Notebook: a minibinder for an HTH marR-type domain-containing protein

The target was an HTH marR-type domain-containing protein from Bacteria; the sequence used may be one domain of it.

Target sequence: MSTPIPSELRNLARYREALRKLFRATELAARNIGLTPQQHLLLVGAAGLGGTEGVSISRLADFLQLRHHTVVELVDRAEAQGYVIRKENPANKREVLVVVTPAGLRKLKQLSTEHRRELQFMRRRMDILDIERVSTRGPRRP

Starting binder, 66 residues: MSILEQLREAARGDEPEFAFFRQFFDRARTLEELKELLREGARRMGAYAPVFRFTLEYVESLEREQ

Co-folded model of the target and the binder:
Amino acid sequence: MSTPIPSELRNLARYREALRKLFRATELAARNIGLTPQQHLLLVGAAGLGGTEGVSISRLADFLQLRHHTVVELVDRAEAQGYVIRKENPANKREVLVVVTPAGLRKLKQLSTEHRRELQFMRRRMDILDIERVSTRGPRRP
Amino acid sequence: MSILEQLREAARGDEPEFAFFRQFFDRARTLEELKELLREGARRMGAYAPVFRFTLEYVESLEREQ
Repeated sequence: MSTPIPSELRNLARYREALRKLFRATELAARNIGLTPQQHLLLVGAAGLGGTEGVSISRLADFLQLRHHTVVELVDRAEAQGYVIRKENPANKREVLVVVTPAGLRKLKQLSTEHRRELQFMRRRMDILDIERVSTRGPRRP
Repeated sequence: MSILEQLREAARGDEPEFAFFRQFFDRARTLEELKELLREGARRMGAYAPVFRFTLEYVESLEREQ
């Protein structure tokens, strides 16, 4: 039985910590502009996967790892807030496409600004994960 | 442990939002495929673009150390 490589294990632990902090920053940014984390992920997924043409609820459910009816509820809420609309898929009338509205896109842009501010605030703590700078310079200590 | 396996393990946990990123790591069969998915995410995923860019930089740094 061999011992694990210390730098690899340390890098994994630090990356995991960085991901957790990025999730927290995203959650705080969403809350600051009145979105729940699930509403935020819905809008990100709809805009990212669907663009201007839209994305099916089934595809969103797979992307979010949620049951179809749960995504229907999220879409209902987002539609009531004016962030998305439903439209028919011209290729399949049984399928509903979710399209992010201009208001939803503005909310995502607002969130991106808040998210960037939170990431900038956390940047000093994430300097621990600056492996490239360590390899080209003398050591930096956290 | 491969870089892909390390990333999949890093995204495991009790945070629901990690399921979102696990899908990207699980869909990629190769590191090259993963990097392409991360580049696309950095371009398209709005508020999450920094997360994809950060992950891409991390992957590239791990490759350089191998």

Nothing here was measured: the structures are computed models, and the effect of each mutation was inferred from how a structure prediction model scored the interface.

1. The first step tested p.Tyr48Leu, at the start of the binder's helix 4. The starting design had no reliably placed pose, so no contact could be assigned to Tyr48. The p.Tyr48Leu variant binds the target about equally, probably, and the starting design stayed the running best. Leu48 had no dependable contacts either. Both side chains are bulky and largely hydrophobic, which may be why the swap was tolerated.

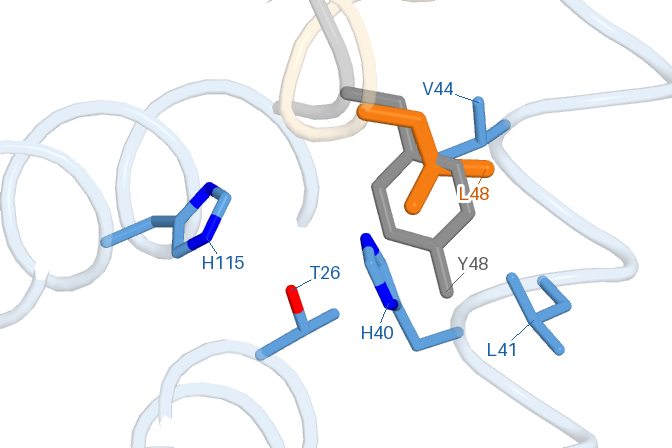
Close-up of p.Tyr48Leu, old side chain gray, new one orange, with the target's Thr26, His40, Leu41, Val44 and His115 in blue. Each close-up shows one of several predicted models, with close polar atoms joined by dashes; the discussion ignores those that don't recur across predictions.

2. Next came p.Tyr58Phe, further along helix 4. The model was again too uncertain to say what Tyr58 touched. If p.Tyr58Phe is made, the binder is predicted to bind the target equally well; the mutation was not carried forward. Phe58 gained no trustworthy contact. The change removes only a hydroxyl and keeps the ring, so that hydroxyl probably mattered little.

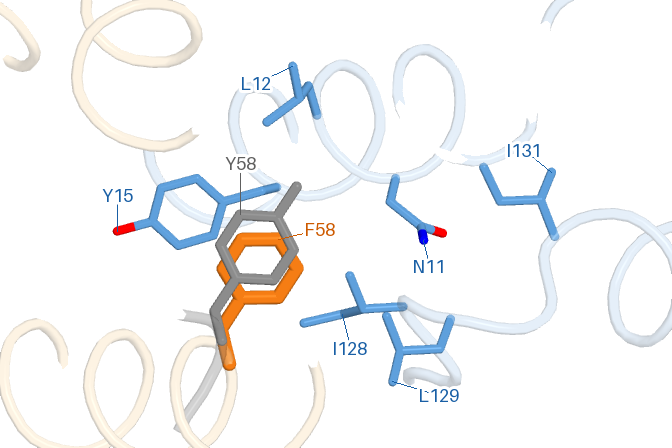
Close-up of p.Tyr58Phe with the target's Asn11, Leu12, Tyr15, Ile128, Leu129 and Ile131.

3. This step tested p.Gln23Glu in helix 2. Gln23 had no contact that could be relied on. The p.Gln23Glu variant was predicted to lose affinity for the target, and Gln23 was kept. Glu23 was no better resolved, so the contacts do not explain the loss. The one clear difference is a negative charge in place of a neutral amide, which may have been unwelcome.

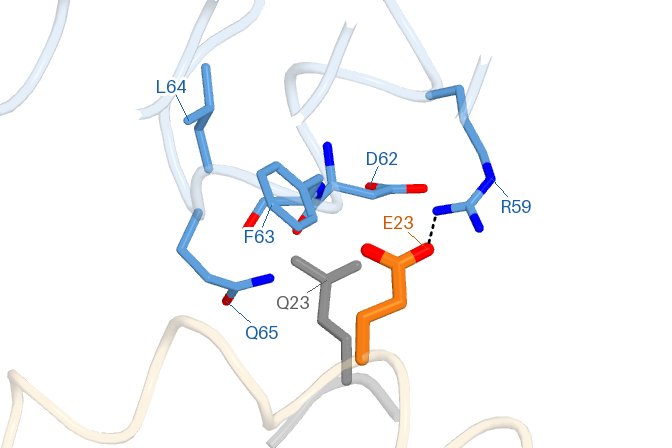
Close-up of p.Gln23Glu with the target's Arg59, Asp62, Phe63, Leu64 and Gln65.

4. Position 48 was revisited with p.Tyr48Asp, again starting from a tyrosine without a settled partner. The p.Tyr48Asp variant binds the target worse, probably, and was dropped. No firm contact appeared for Asp48. A small, charged side chain is a poor stand-in for a large aromatic one, which is a likely reason.

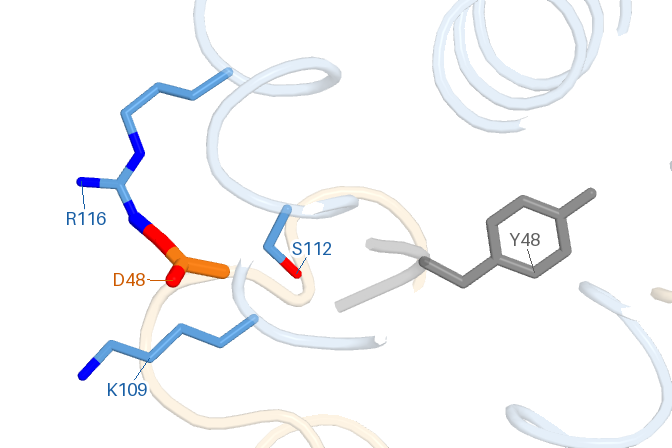
Close-up of p.Tyr48Asp, the old binder laid onto the new pose, with the target's Lys109, Ser112 and Arg116.

5. The same tyrosine was then changed by p.Tyr48Thr, with its contacts in the running best still undefined. If p.Tyr48Thr is made, the binder is predicted to bind the target worse. The running best stood. Thr48 also lacked a credible contact. Threonine is uncharged but much smaller than tyrosine, so lost bulk may be enough to hurt here.

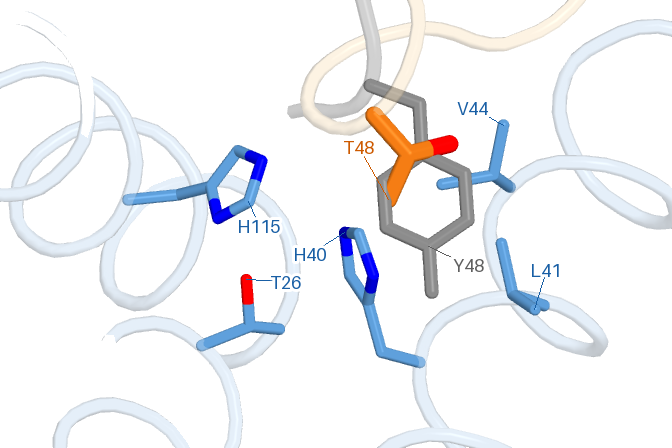
Close-up of p.Tyr48Thr with the target's Thr26, His40, Leu41, Val44 and His115.

6. Position 23 came up again as p.Gln23Ser. Gln23 still had no assignable contact. The p.Gln23Ser variant was predicted to keep the affinity of the running best, and glutamine was retained. Ser23 rested against the target's Gln65. Serine is polar and neutral, like glutamine, which may be why it was accepted.

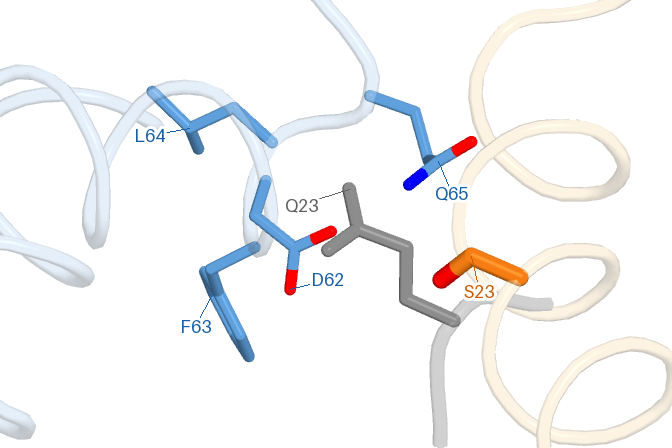
Close-up of p.Gln23Ser with the target's Asp62, Phe63, Leu64 and Gln65.

7. The mutation p.Phe18Ala cut back an aromatic residue in helix 2 whose contacts were not yet resolved. The p.Phe18Ala variant binds the target worse, probably, so Phe18 stayed. Ala18 showed no dependable contact. Replacing a ring with a methyl group removes much hydrophobic surface, the likeliest cause.

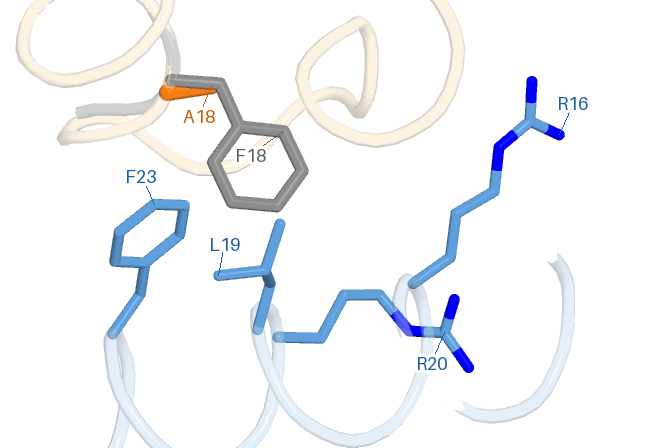
Close-up of p.Phe18Ala with the target's Arg16, Leu19, Arg20 and Phe23.

8. One residue earlier in helix 2, p.Glu17Ile replaced an acid with a branched hydrophobic side chain. What Glu17 touched was uncertain. If p.Glu17Ile is made, the binder is predicted to bind the target equally well; the mutation was not adopted. Ile17 lay against the target's Phe23. That hydrophobic contact may have made up for the lost charge.

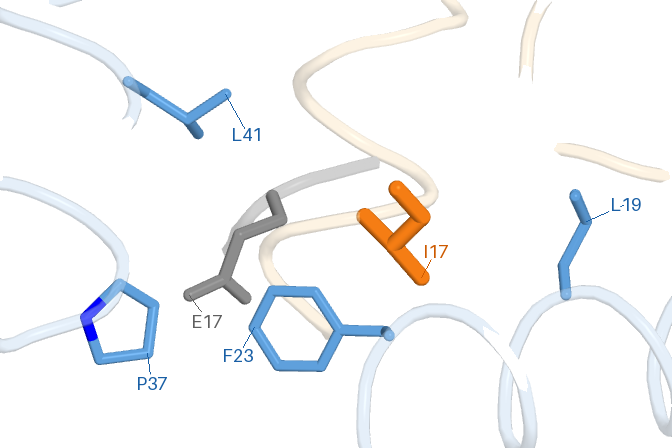
Close-up of p.Glu17Ile with the target's Leu19, Phe23, Pro37 and Leu41.

9. The same position was tested with p.Glu17Asp, which keeps the charge but shortens the side chain. Glu17 still had no clear partner. The p.Glu17Asp variant was predicted to lose affinity for the target, and Glu17 remained. Asp17 made no contact that could be trusted. Since the charge was unchanged, reduced reach is the plausible reason.

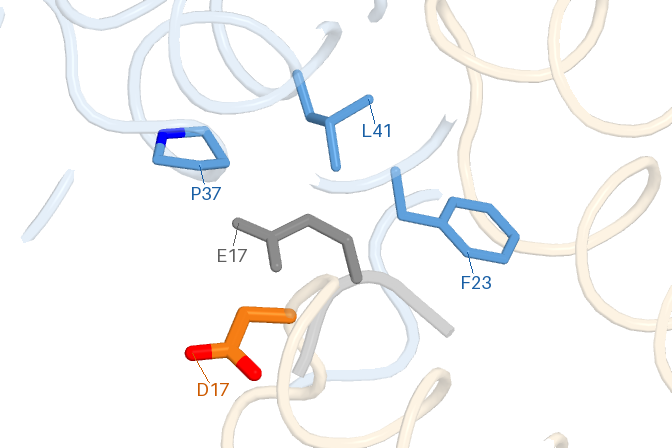
Close-up of p.Glu17Asp with the target's Phe23, Pro37 and Leu41.

10. The step p.Glu15Asp made the same kind of shortening in the loop before helix 2. Glu15 had no reliable contact. The p.Glu15Asp variant binds the target better, probably, and became the new running best. Asp15 formed a salt bridge with the target's Arg20. Opposite charges attract, but glutamate carries the same charge, so the shorter side chain may simply have fitted better.

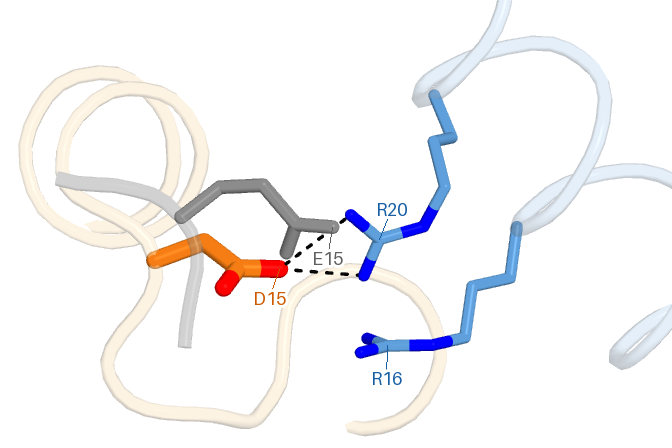
Close-up of p.Glu15Asp with the target's Arg16 and Arg20.

11. With Asp15 in place, p.Gln23Met was tested. In this running best, Gln23's side chain hydrogen-bonded to the backbone of the target's Phe63. If p.Gln23Met is made, the binder is predicted to bind the target worse, and it was discarded. Met23 had no dependable contact. Methionine cannot replace that hydrogen bond, which probably contributed.

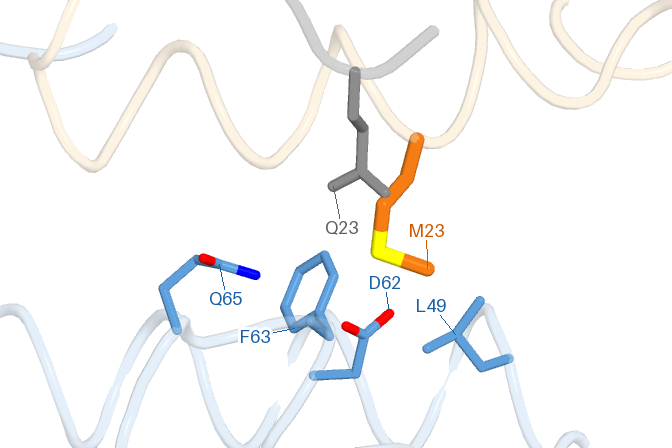
Close-up of p.Gln23Met with the target's Leu49, Asp62, Phe63 and Gln65.

12. The mutation p.Phe21His changed a helix 2 ring that packed against the target's Leu19 and Phe23. The p.Phe21His variant was predicted to lose affinity for the target, so Phe21 was kept. His21 had no confidently modelled contact. Histidine is aromatic but more polar, and probably suits these hydrophobic neighbors less well.

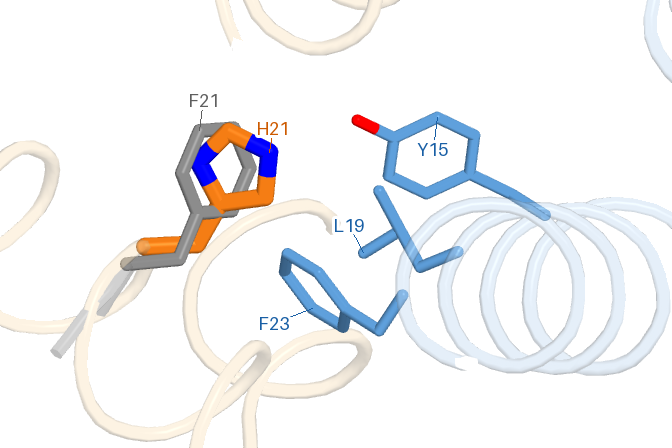
Close-up of p.Phe21His, the variant laid onto the earlier design's pose, with the target's Tyr15, Leu19 and Phe23.

13. In the loop before helix 4, p.Ala47Leu enlarged a residue that packed on the target's Leu111 and His115 and hydrogen-bonded to His115 through its backbone. The p.Ala47Leu variant binds the target about equally, probably, and Ala47 was retained. The pose shifted. Leu47 kept the packing and added His40, while its backbone bonded to Thr26 instead. Elsewhere, the binder's Arg44 lost a hydrogen bond to the backbone of Gly48. These gains and losses may have offset each other.

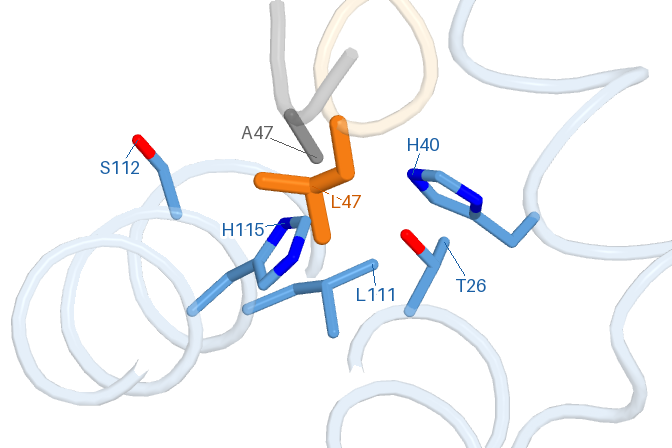
Close-up of p.Ala47Leu with the target's Thr26, His40, Leu111, Ser112 and His115.

14. The mutation p.Val51Ala trimmed a helix 4 residue that packed on the target's Leu22 and Phe23. If p.Val51Ala is made, the binder is predicted to bind the target much better; it joined Asp15 in the running best. Ala51 kept only Phe23, but the pose shifted. Glu17 now packed on Arg20, Phe20 on Phe23, and Arg27 hydrogen-bonded to the backbone of Asp62. Contacts from the binder's Gln6, Leu7 and Arg12 to the target's Glu8, Tyr15 and Arg16 were lost. The smaller side chain may have allowed a better overall fit.

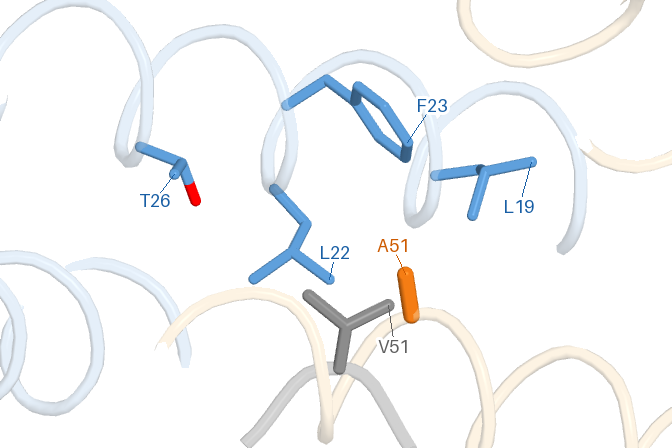
Close-up of p.Val51Ala with the target's Leu19, Leu22, Phe23 and Thr26.

15. The next step, p.Leu37Phe, altered helix 3 at a leucine with no steady target contact. The p.Leu37Phe variant was predicted to gain affinity for the target and became the running best. Phe37 packed on the target's Phe63, and this added aromatic contact is the likely benefit. It came despite the loss of Tyr48's hydrogen bond to His40, Phe54's packing on Leu22 and Arg64's on Thr136.

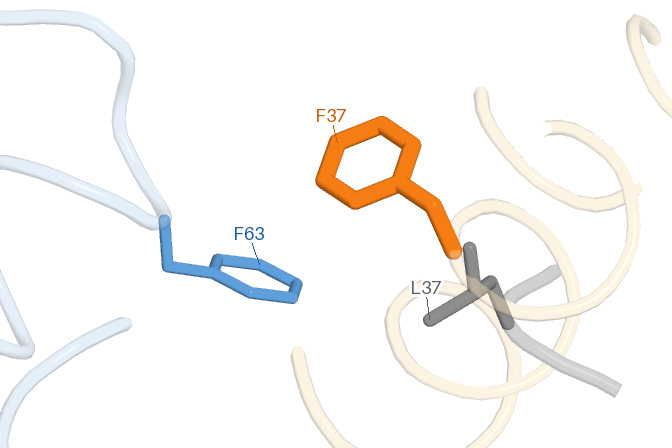
Close-up of p.Leu37Phe with the target's Phe63.

16. Also in helix 3, p.Met45Gly removed a side chain that packed on the target's Val44, Gly45 and Phe63. The p.Met45Gly variant binds the target much worse, probably, and Met45 stayed. Gly45 held no steady contact, and the pose moved. The binder's Phe20, Phe24 and Phe37 lost their packing on Leu64, Gln65 and Phe63. Glycine has no side chain to fill the space, a probable cause.

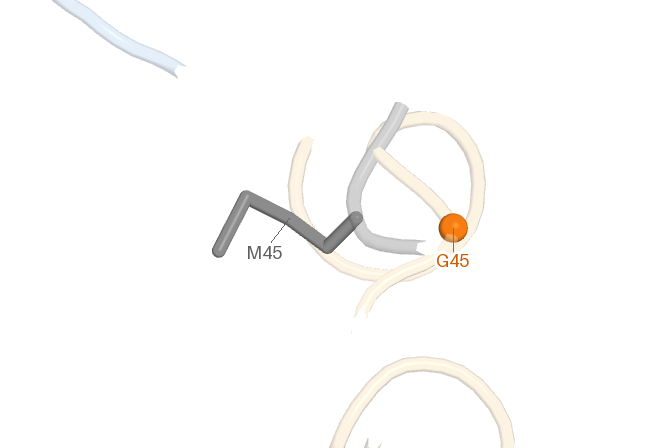
Close-up of p.Met45Gly, the old binder laid onto the new pose, with no target residue close enough to be drawn.

17. Near the end of helix 4, p.Glu65Lys reversed a charge. Glu65 sat close to the target's Glu8, a like-charged and seemingly unfavorable neighbor. If p.Glu65Lys is made, the binder is predicted to bind the target much worse, and the mutation was rejected. Lys65 only grazed Ser7, Glu8 and Asn11, while the binder's Ala10 gained packing on Leu12. Simple charge pairing would have suggested the opposite result, and the contacts do not explain it.

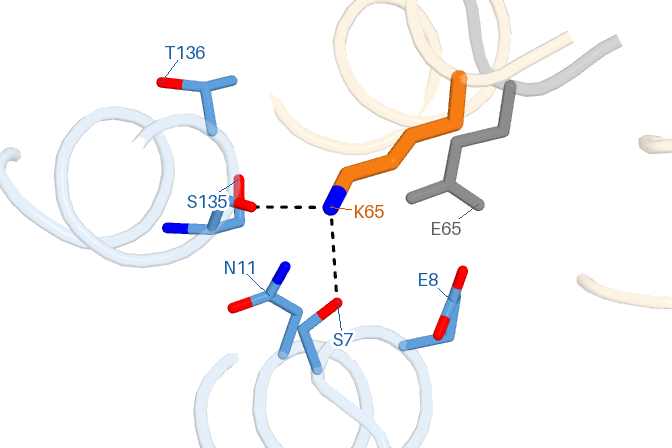
Close-up of p.Glu65Lys with the target's Ser7, Glu8, Asn11, Ser135 and Thr136.

18. Position 48 returned with p.Tyr48Met. Tyr48 now had a clear setting, packed against the target's Phe23, Thr26, His40, Leu41 and Val44. The p.Tyr48Met variant was predicted to lose much of its affinity for the target, so Tyr48 was kept. Met48 no longer reached Leu41 or Val44. Ala47 gained a backbone hydrogen bond to His115, but Phe20 lost Leu64, and Glu40 lost both its salt bridge with Arg59 and its packing on Phe63. Methionine lacks the broad aromatic ring, which may explain the poorer packing.

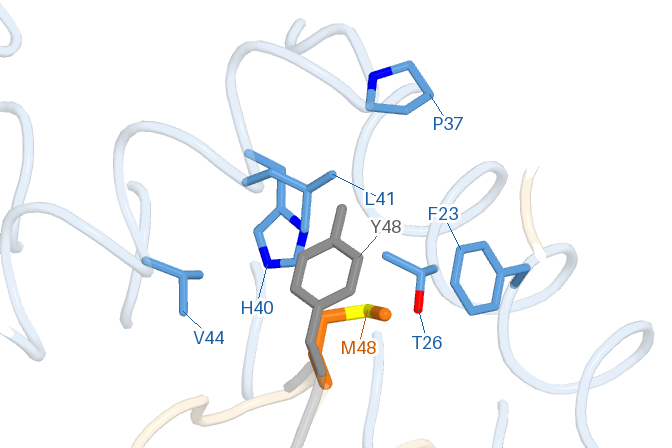
Close-up of p.Tyr48Met with the target's Phe23, Thr26, Pro37, His40, Leu41 and Val44.

19. The mutation p.Phe37Val replaced the helix 3 ring that packed on the target's Phe63. The p.Phe37Val variant binds the target worse, probably, and Phe37 was retained. Val37 had no steady contact and the pose shifted. Gln6 gained contacts with Glu8 and Leu12, while Glu17, Phe24 and Glu40 lost theirs with Arg20, Gln65 and Arg59. Valine is smaller and not aromatic, so it probably could not replace the ring.

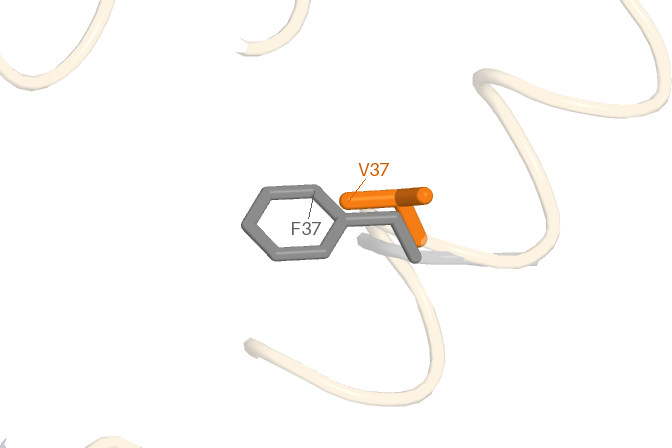
Close-up of p.Phe37Val, the old binder laid onto the new pose, with no target residue close enough to be drawn.

The overall best was the running best from step 15, carrying p.Glu15Asp + p.Leu37Phe + p.Val51Ala. It was predicted to bind much better than the starting design, with a confidently modelled interface.

Final binder: MSILEQLREAARGDDPEFAFFRQFFDRARTLEELKEFLREGARRMGAYAPAFRFTLEYVESLEREQ

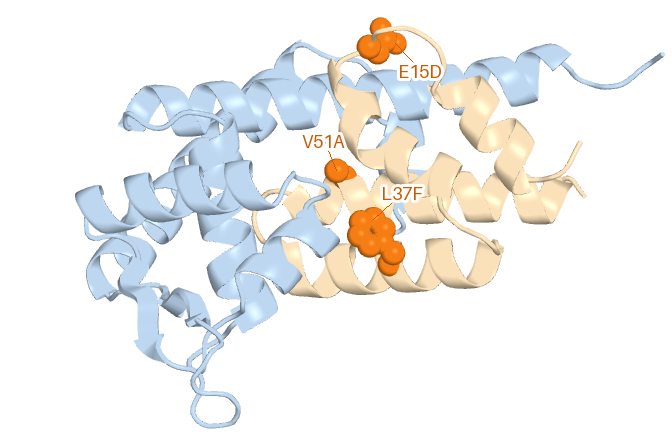
The whole final complex, target pale blue and binder pale orange, with the side chains that differ from the start as orange spheres.

What this target wants from a binder, as far as the predictions go, is mainly a well-packed hydrophobic and aromatic face. At position 48 they favor tyrosine, set among the target's Phe23, Thr26, His40, Leu41 and Val44. Asp, Thr and Met were all predicted to be worse there; Leu tied, but only before the pose was settled. Position 37 favors phenylalanine against the target's Phe63, over both Leu and Val. Position 45 needs a real side chain such as methionine, not glycine. In helix 2, Phe18 and Phe21 are best kept aromatic and hydrophobic, near Arg16, Leu19 and Phe23.

Size matters as well. Alanine at position 51 was favored over valine, so extra bulk there is best avoided, while position 47 tolerated either Ala or Leu. Position 17 accepted Glu or Ile but not the shorter Asp.

Polar positions call for more caution. Position 23, beside the target's Gln65, favors a neutral polar residue: Gln and Ser were similar, Glu and Met worse. Asp15 was favored over Glu, though its salt bridge with Arg20 was not among the final contacts. Glu65 is best left alone, even though its closeness to the target's Glu8 looks unfavorable. Glu40's salt bridge with the target's Arg59 and Thr55's hydrogen bond to Tyr15 also look worth keeping, but neither residue was mutated.